# Redesigning a minibinder against TonB

The target is the energy transducer TonB from Hymenobacter.

Target sequence: MPVLQGGIVALRCLLYQNNQLGQPESGYPTGIVFVGFIIDTTGLVRDARILRGLHPALNTEALRLANLLNGRFMPARNNNRPVAVSFTLPVHFPALAPAGRKQQKRCASSFTANTR

Starting binder: DEIALNVLQYIYFSATSAIKKGMPPEEVLSRVESMFRKYMPPKNKKFAERVIKKLKKRHKIWKKKNLSEDAFYELLFEVFEEFEEELED

Every structure and binding change described here comes from computer prediction, and none is measured.

1. After Y73F and F77L, the binder is expected to bind as before. Both substitutions make helix 4 a little less bulky, removing a hydroxyl and an aromatic ring. Neither version can be placed reliably on the target, so no contacts explain the result. The starting design remains the current lead.

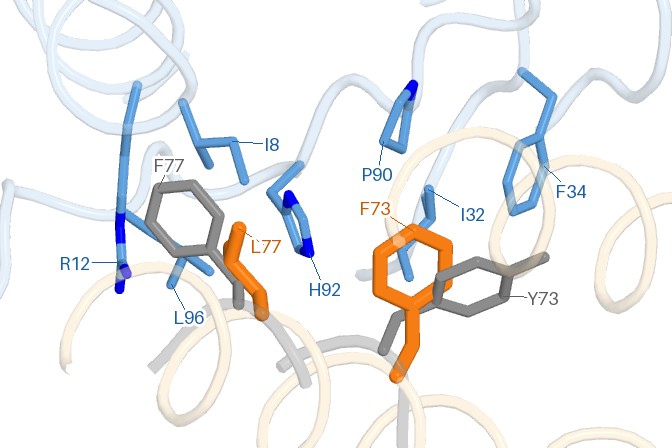
Y73F and F77L with target I32, F34, P90 and H92, showing old side chains in gray, new ones in orange and target residues in blue. Each close-up shows one of several predicted models, with close polar atoms joined by dashes; a bond that most other predictions lack is treated as absent in the text.

2. E84T is predicted to leave the binder about as sticky toward the target as it was. The short, uncharged threonine on helix 4 only grazes target I8 and V9, and the starting design offers no dependable position for comparison. E84 stays.

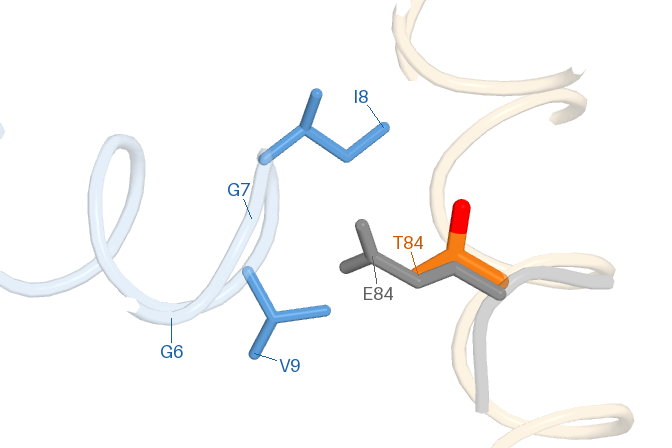
E84T with target G6, G7, I8 and V9.

3. For the Y12H mutant, predicted binding deteriorates. Histidine puts a smaller, more polar ring on helix 1, but neither version docks convincingly, so the cause is unclear. The substitution is dropped.

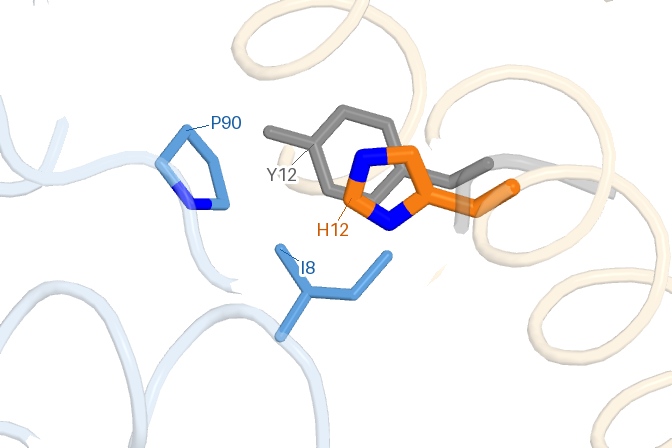
Y12H with target I8 and P90.

4. The prediction for K20Q is improved binding. The binder now settles onto the target, with Q20 on helix 1 resting against target F34, L51 and T88. A long, charged lysine plausibly suits this largely hydrophobic patch less well than a neutral side chain. This mutant becomes the current lead.

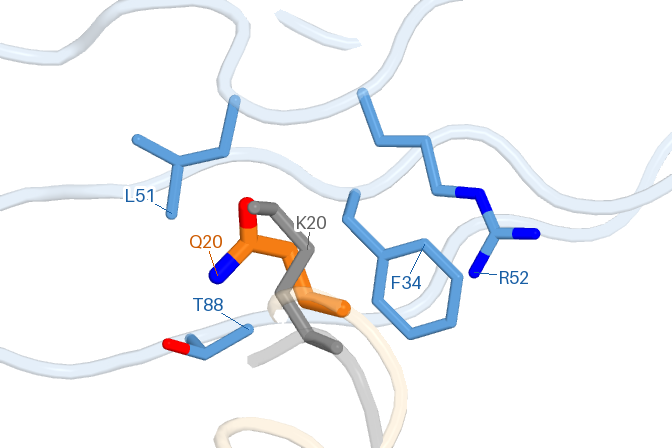
K20Q with target F34, L51, R52 and T88.

5. Computationally, the binder carrying Q20A compares favorably with the current lead. Alanine keeps the contacts with target F34 and L51 and gives up T88, which binder T16 now touches. Binder I19 loses a backbone hydrogen bond to target R52. A small side chain may let helix 1 sit more comfortably against the target's strands. A20 is kept.

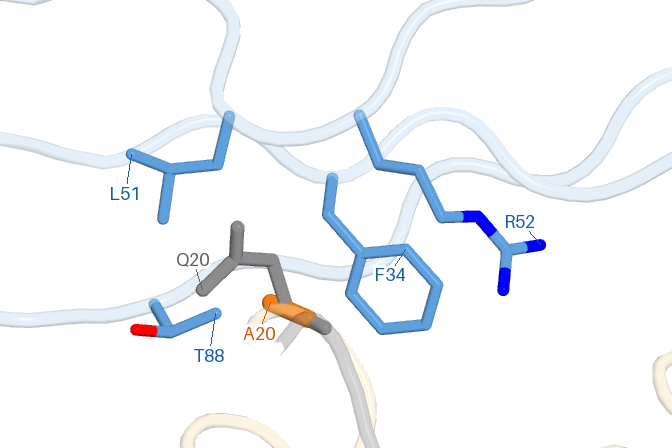
Q20A with target F34, L51, R52 and T88.

6. In silico, Y10F looks like a wash. Either ring lies against target M1 from helix 1, suggesting that the tyrosine hydroxyl adds little. The current lead keeps Y10.

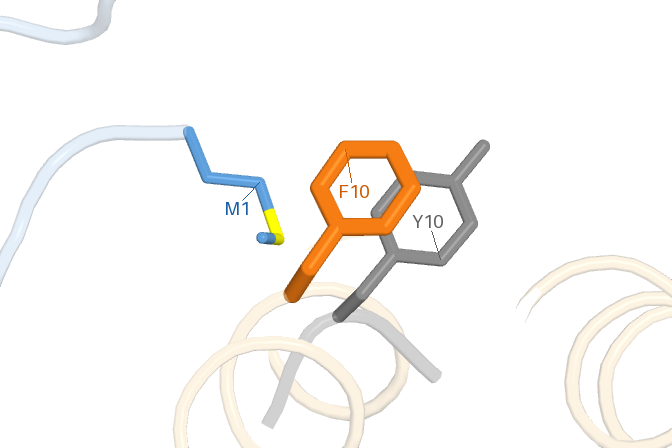
Y10F with target M1.

7. With Y73F and F77Q, the binder is predicted to bind more tightly. Y73 only brushed target I32 and R52, whereas F73 nestles against the hydrophobic I32, F34 and P90. F77 leaned on target P90 and H92, while Q77 hydrogen-bonds to R12 and H92. Binder I19 also regains its backbone bond to target R52. Each new side chain seems matched to its surroundings, but mutant 1 tested Y73F in a different background, so the credit cannot be divided. Both carry forward.

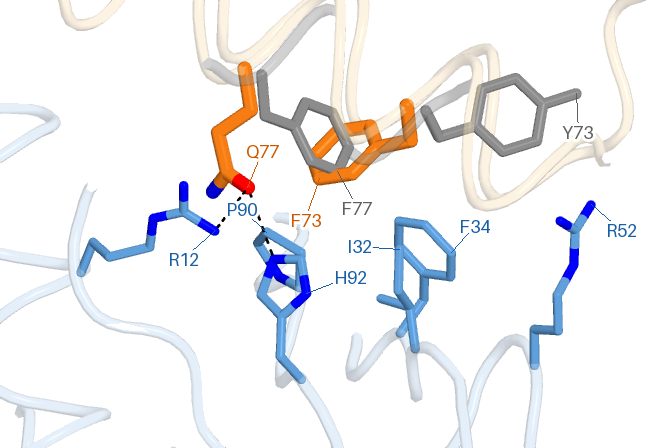
Y73F and F77Q with target R12, I32, F34, P90 and H92.

8. Together, F13E, I19V, D70N and D89P leave the binder's predicted grip about the same. On helix 1, F13 touched target I8, L11 and F87. Glutamate keeps only F87 but hydrogen-bonds to the backbone of target T88, perhaps an even trade. V19 retains the bond to target R52 and adds contact with F34. Position 70 still meets target I32, and loop position 89 stays clear of the target. None is kept.

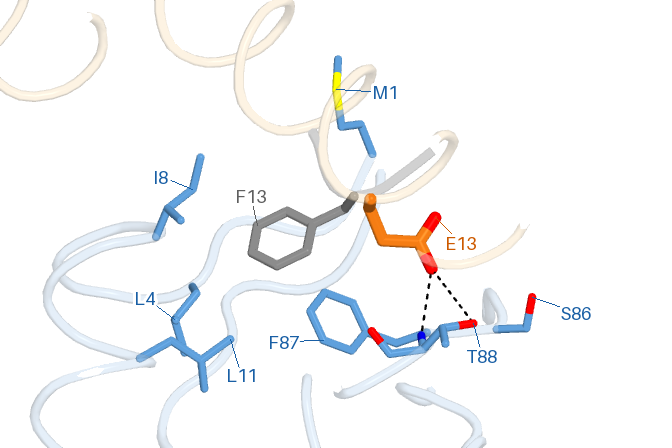
F13E with target I8, L11, F87 and T88.

9. For the A20L, E78M and E85R mutant, modelled binding deteriorates sharply. Leucine reaches beyond target F34 to L51 and R52, yet binder T16 loses target T88, so the extra bulk may displace helix 1. On helix 4, M78 leaves target A99 and just skims R12. R85 loses glutamate's salt bridge to target R106 and brings a like charge into that region. Any of these could contribute, and all are discarded.

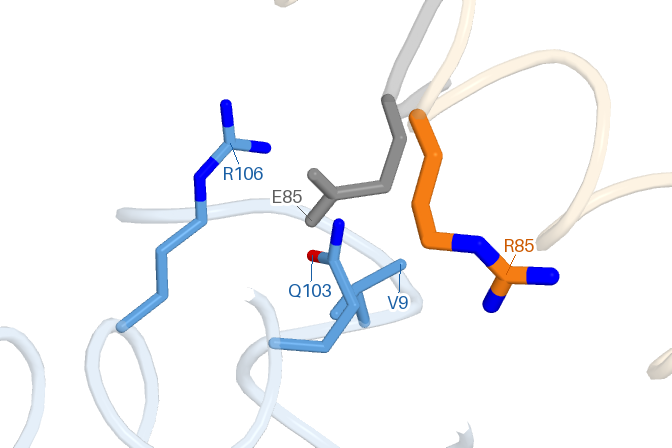
E85R with target V9, Q103 and R106.

10. Y12F, S17A and E85L give better predicted binding. Leucine also gives up the salt bridge to target R106, but it fits against V9, K102, Q103 and R106, presumably using the nonpolar parts of their side chains. That bridge therefore seems dispensable. F12 keeps tyrosine's contact with target I8, while A17 loses serine's hydrogen bond to target T88. Binder Q77 also lets go of target R12. All three enter the current lead, their separate effects unknown.

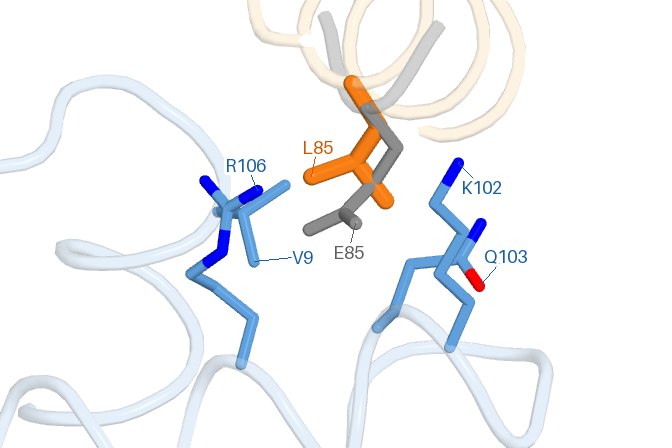
E85L with target V9, K102, Q103 and R106.

11. The binder carrying Y10L, S14T, E74I and D89N is computed to outperform the current lead. On helix 4, isoleucine trades a salt bridge with target R12 for contact with H92, while still touching L96. L10 maintains contact with target M1, position 14 makes no lasting contact either way, and N89 loses a salt bridge to target K102. Binder Q9 shifts from target I8 to L4, hydrogen-bonding to its backbone. Better nonpolar fit may outweigh the lost charge pairs, though no substitution is isolated. All four are kept.

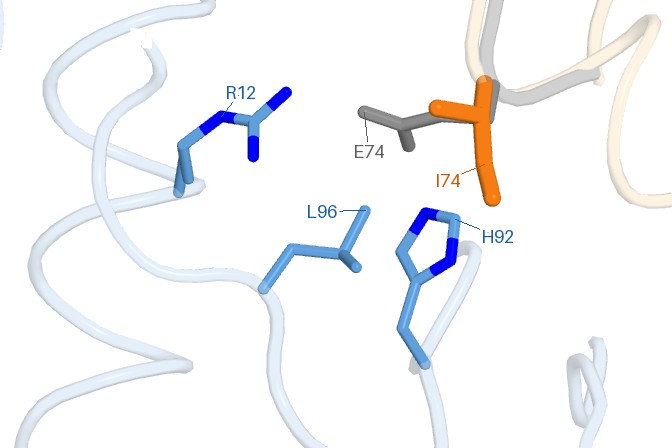
E74I with target R12, H92 and L96.

12. In silico, the combination of Q9Y, I19D, D70R and E84I looks like a major downgrade. E84 hydrogen-bonded to the backbone of target I8 and V9, which an isoleucine side chain cannot do. Y9 abandons target L4 for a backbone bond and contact with I8, and R70 moves from target I32 to G31. D19 gains a salt bridge to target R52. Losing the E84 bonds is a plausible cause, although the other changes could matter too. The current lead stands.

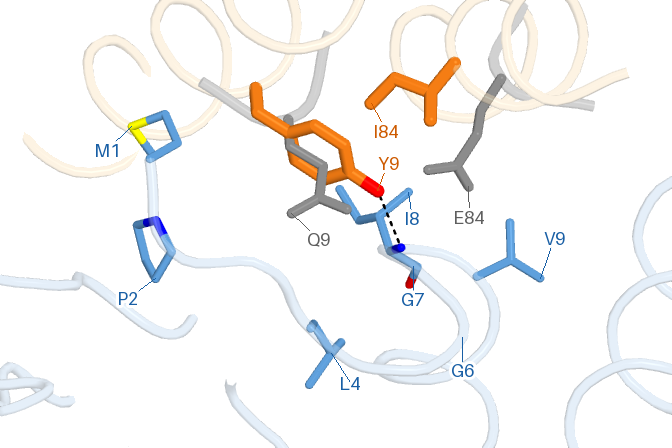
Q9Y and E84I with target L4, G7, I8 and V9.

13. After F12I, E84D and L85K, the binder is predicted to bind far more loosely. Aspartate keeps the charge at 84 but loses the backbone bonds to target I8 and V9, suggesting that reach matters. I12 has only a glancing contact with target I8, where phenylalanine sat snugly. K85 retains just target Q103 and may be repelled by K102 and R106. The blame cannot be apportioned, and none is kept.

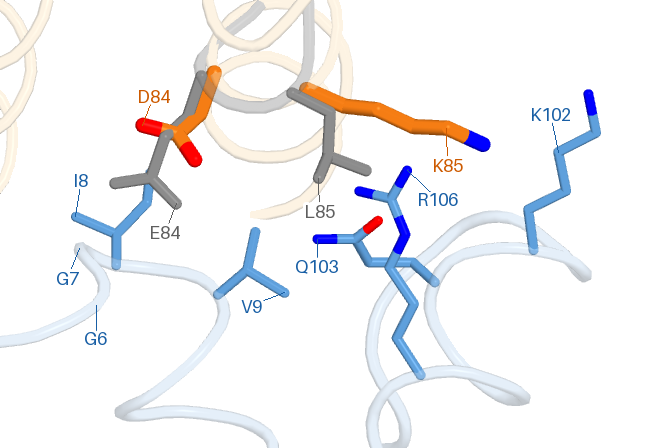
E84D and L85K with target I8, V9, K102, Q103 and R106.

14. D70E and E88T are expected to make the binder less sticky. The longer E70 touches target G31 as well as I32. At the end of helix 4, T88 replaces a salt bridge to target R106 with a hydrogen bond, probably a weaker link. Binder Q9 also loses target L4. Both substitutions are set aside.

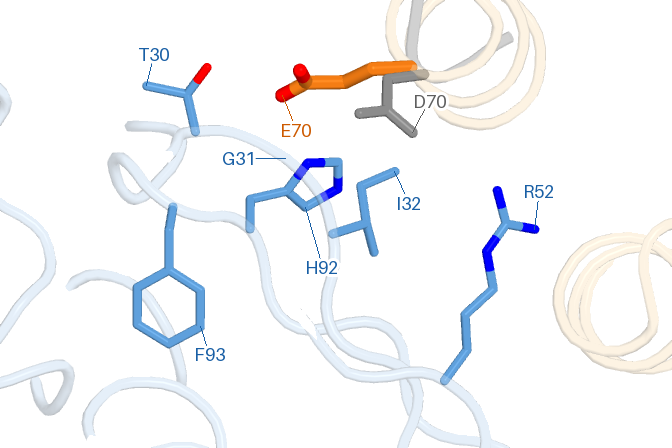
D70E with target G31, I32 and R52.

15. For the A17Y and I19D mutant, computed binding weakens. Alanine hardly reached target T88, while tyrosine presses against L51 and T88. D19 again adds a salt bridge to target R52. However, binder Q9 loses target L4 and binder F73 loses target H92, so the local gains may come at the expense of the overall fit. Neither is kept.

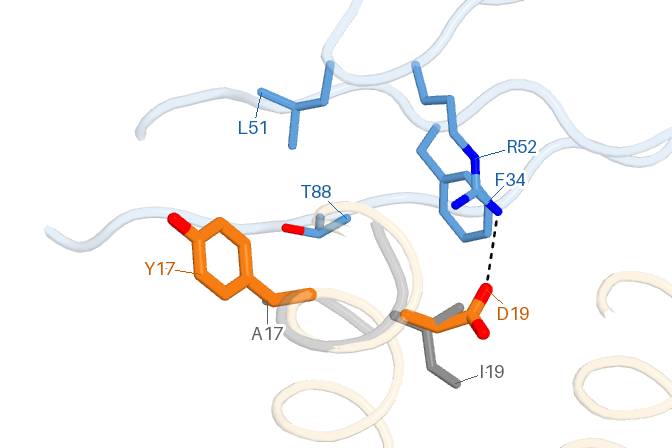
A17Y and I19D with target F34, L51, R52 and T88.

16. The prediction for L8F is impaired binding. On helix 1, phenylalanine turns a faint contact with target I8 into a firmer one. Binder Q9 and F13 also meet that isoleucine, but binder E81 loses it, and Q9 gives up target L4. The ring may rearrange an already well-filled site. Leucine stays.

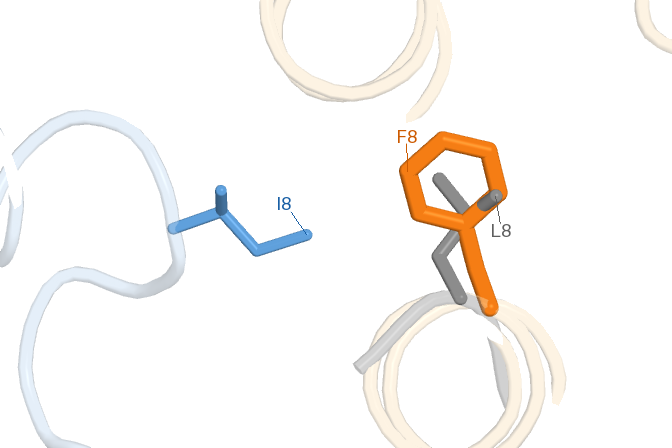
L8F with target I8.

The best design is mutant 11, predicted to bind far better than the start and with a confidently modelled interface. It carries Y10L, Y12F, S14T, S17A, K20A, Y73F, E74I, F77Q, E85L and D89N.

Final binder: DEIALNVLQLIFFTATAAIAKGMPPEEVLSRVESMFRKYMPPKNKKFAERVIKKLKKRHKIWKKKNLSEDAFFILLQEVFEEFELELEN

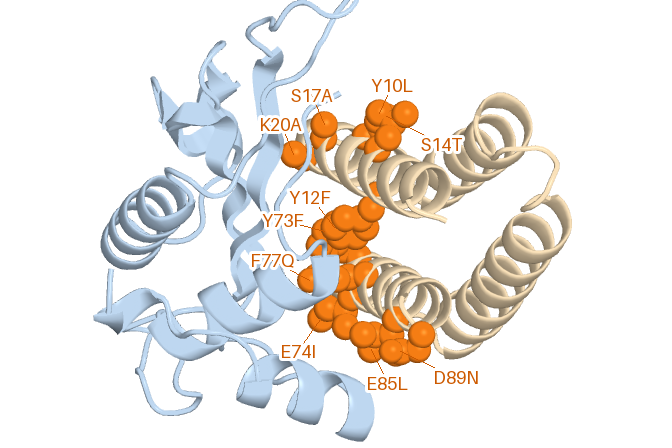
The final complex, with the target in pale blue, the binder in pale orange and side chains that differ from the start as orange spheres.

The predictions favor a binder that lays helices 1 and 4 across the target's strands and the helix bearing I8. On binder helix 1, they favor a small, neutral residue at 20 against target F34, the clearest lesson from single substitutions. Beside it, T16 meets target F34, T88 and P90, and I19 makes a backbone bond to target R52. Binder F12 covers target I8, Q9 holds target L4, and F13 lies on target L11 and F87, though that last position may tolerate change.

On helix 4, the favored pattern is hydrophobic at 73, 74 and 85: F73 against target I32, P90 and H92, I74 against target H92 and L96, and L85 between target V9 and the stretch from K102 to R106. Polar residues have specific partners. Binder Q77 bonds to target H92, E81 pairs with target R12, E88 pairs with target R106, and E84 reaches the backbone of target I8 and V9.

The predictions disfavor extra bulk at binder position 8 and histidine at 12. Less certainly, since these changes came in groups, they argue against large residues at 17 and 20, aspartate at 19, longer side chains at 70, positive charge at 85, and replacing E84 or E88 once the binder is docked. An added contact or salt bridge appears to help only if the rest of the interface still fits.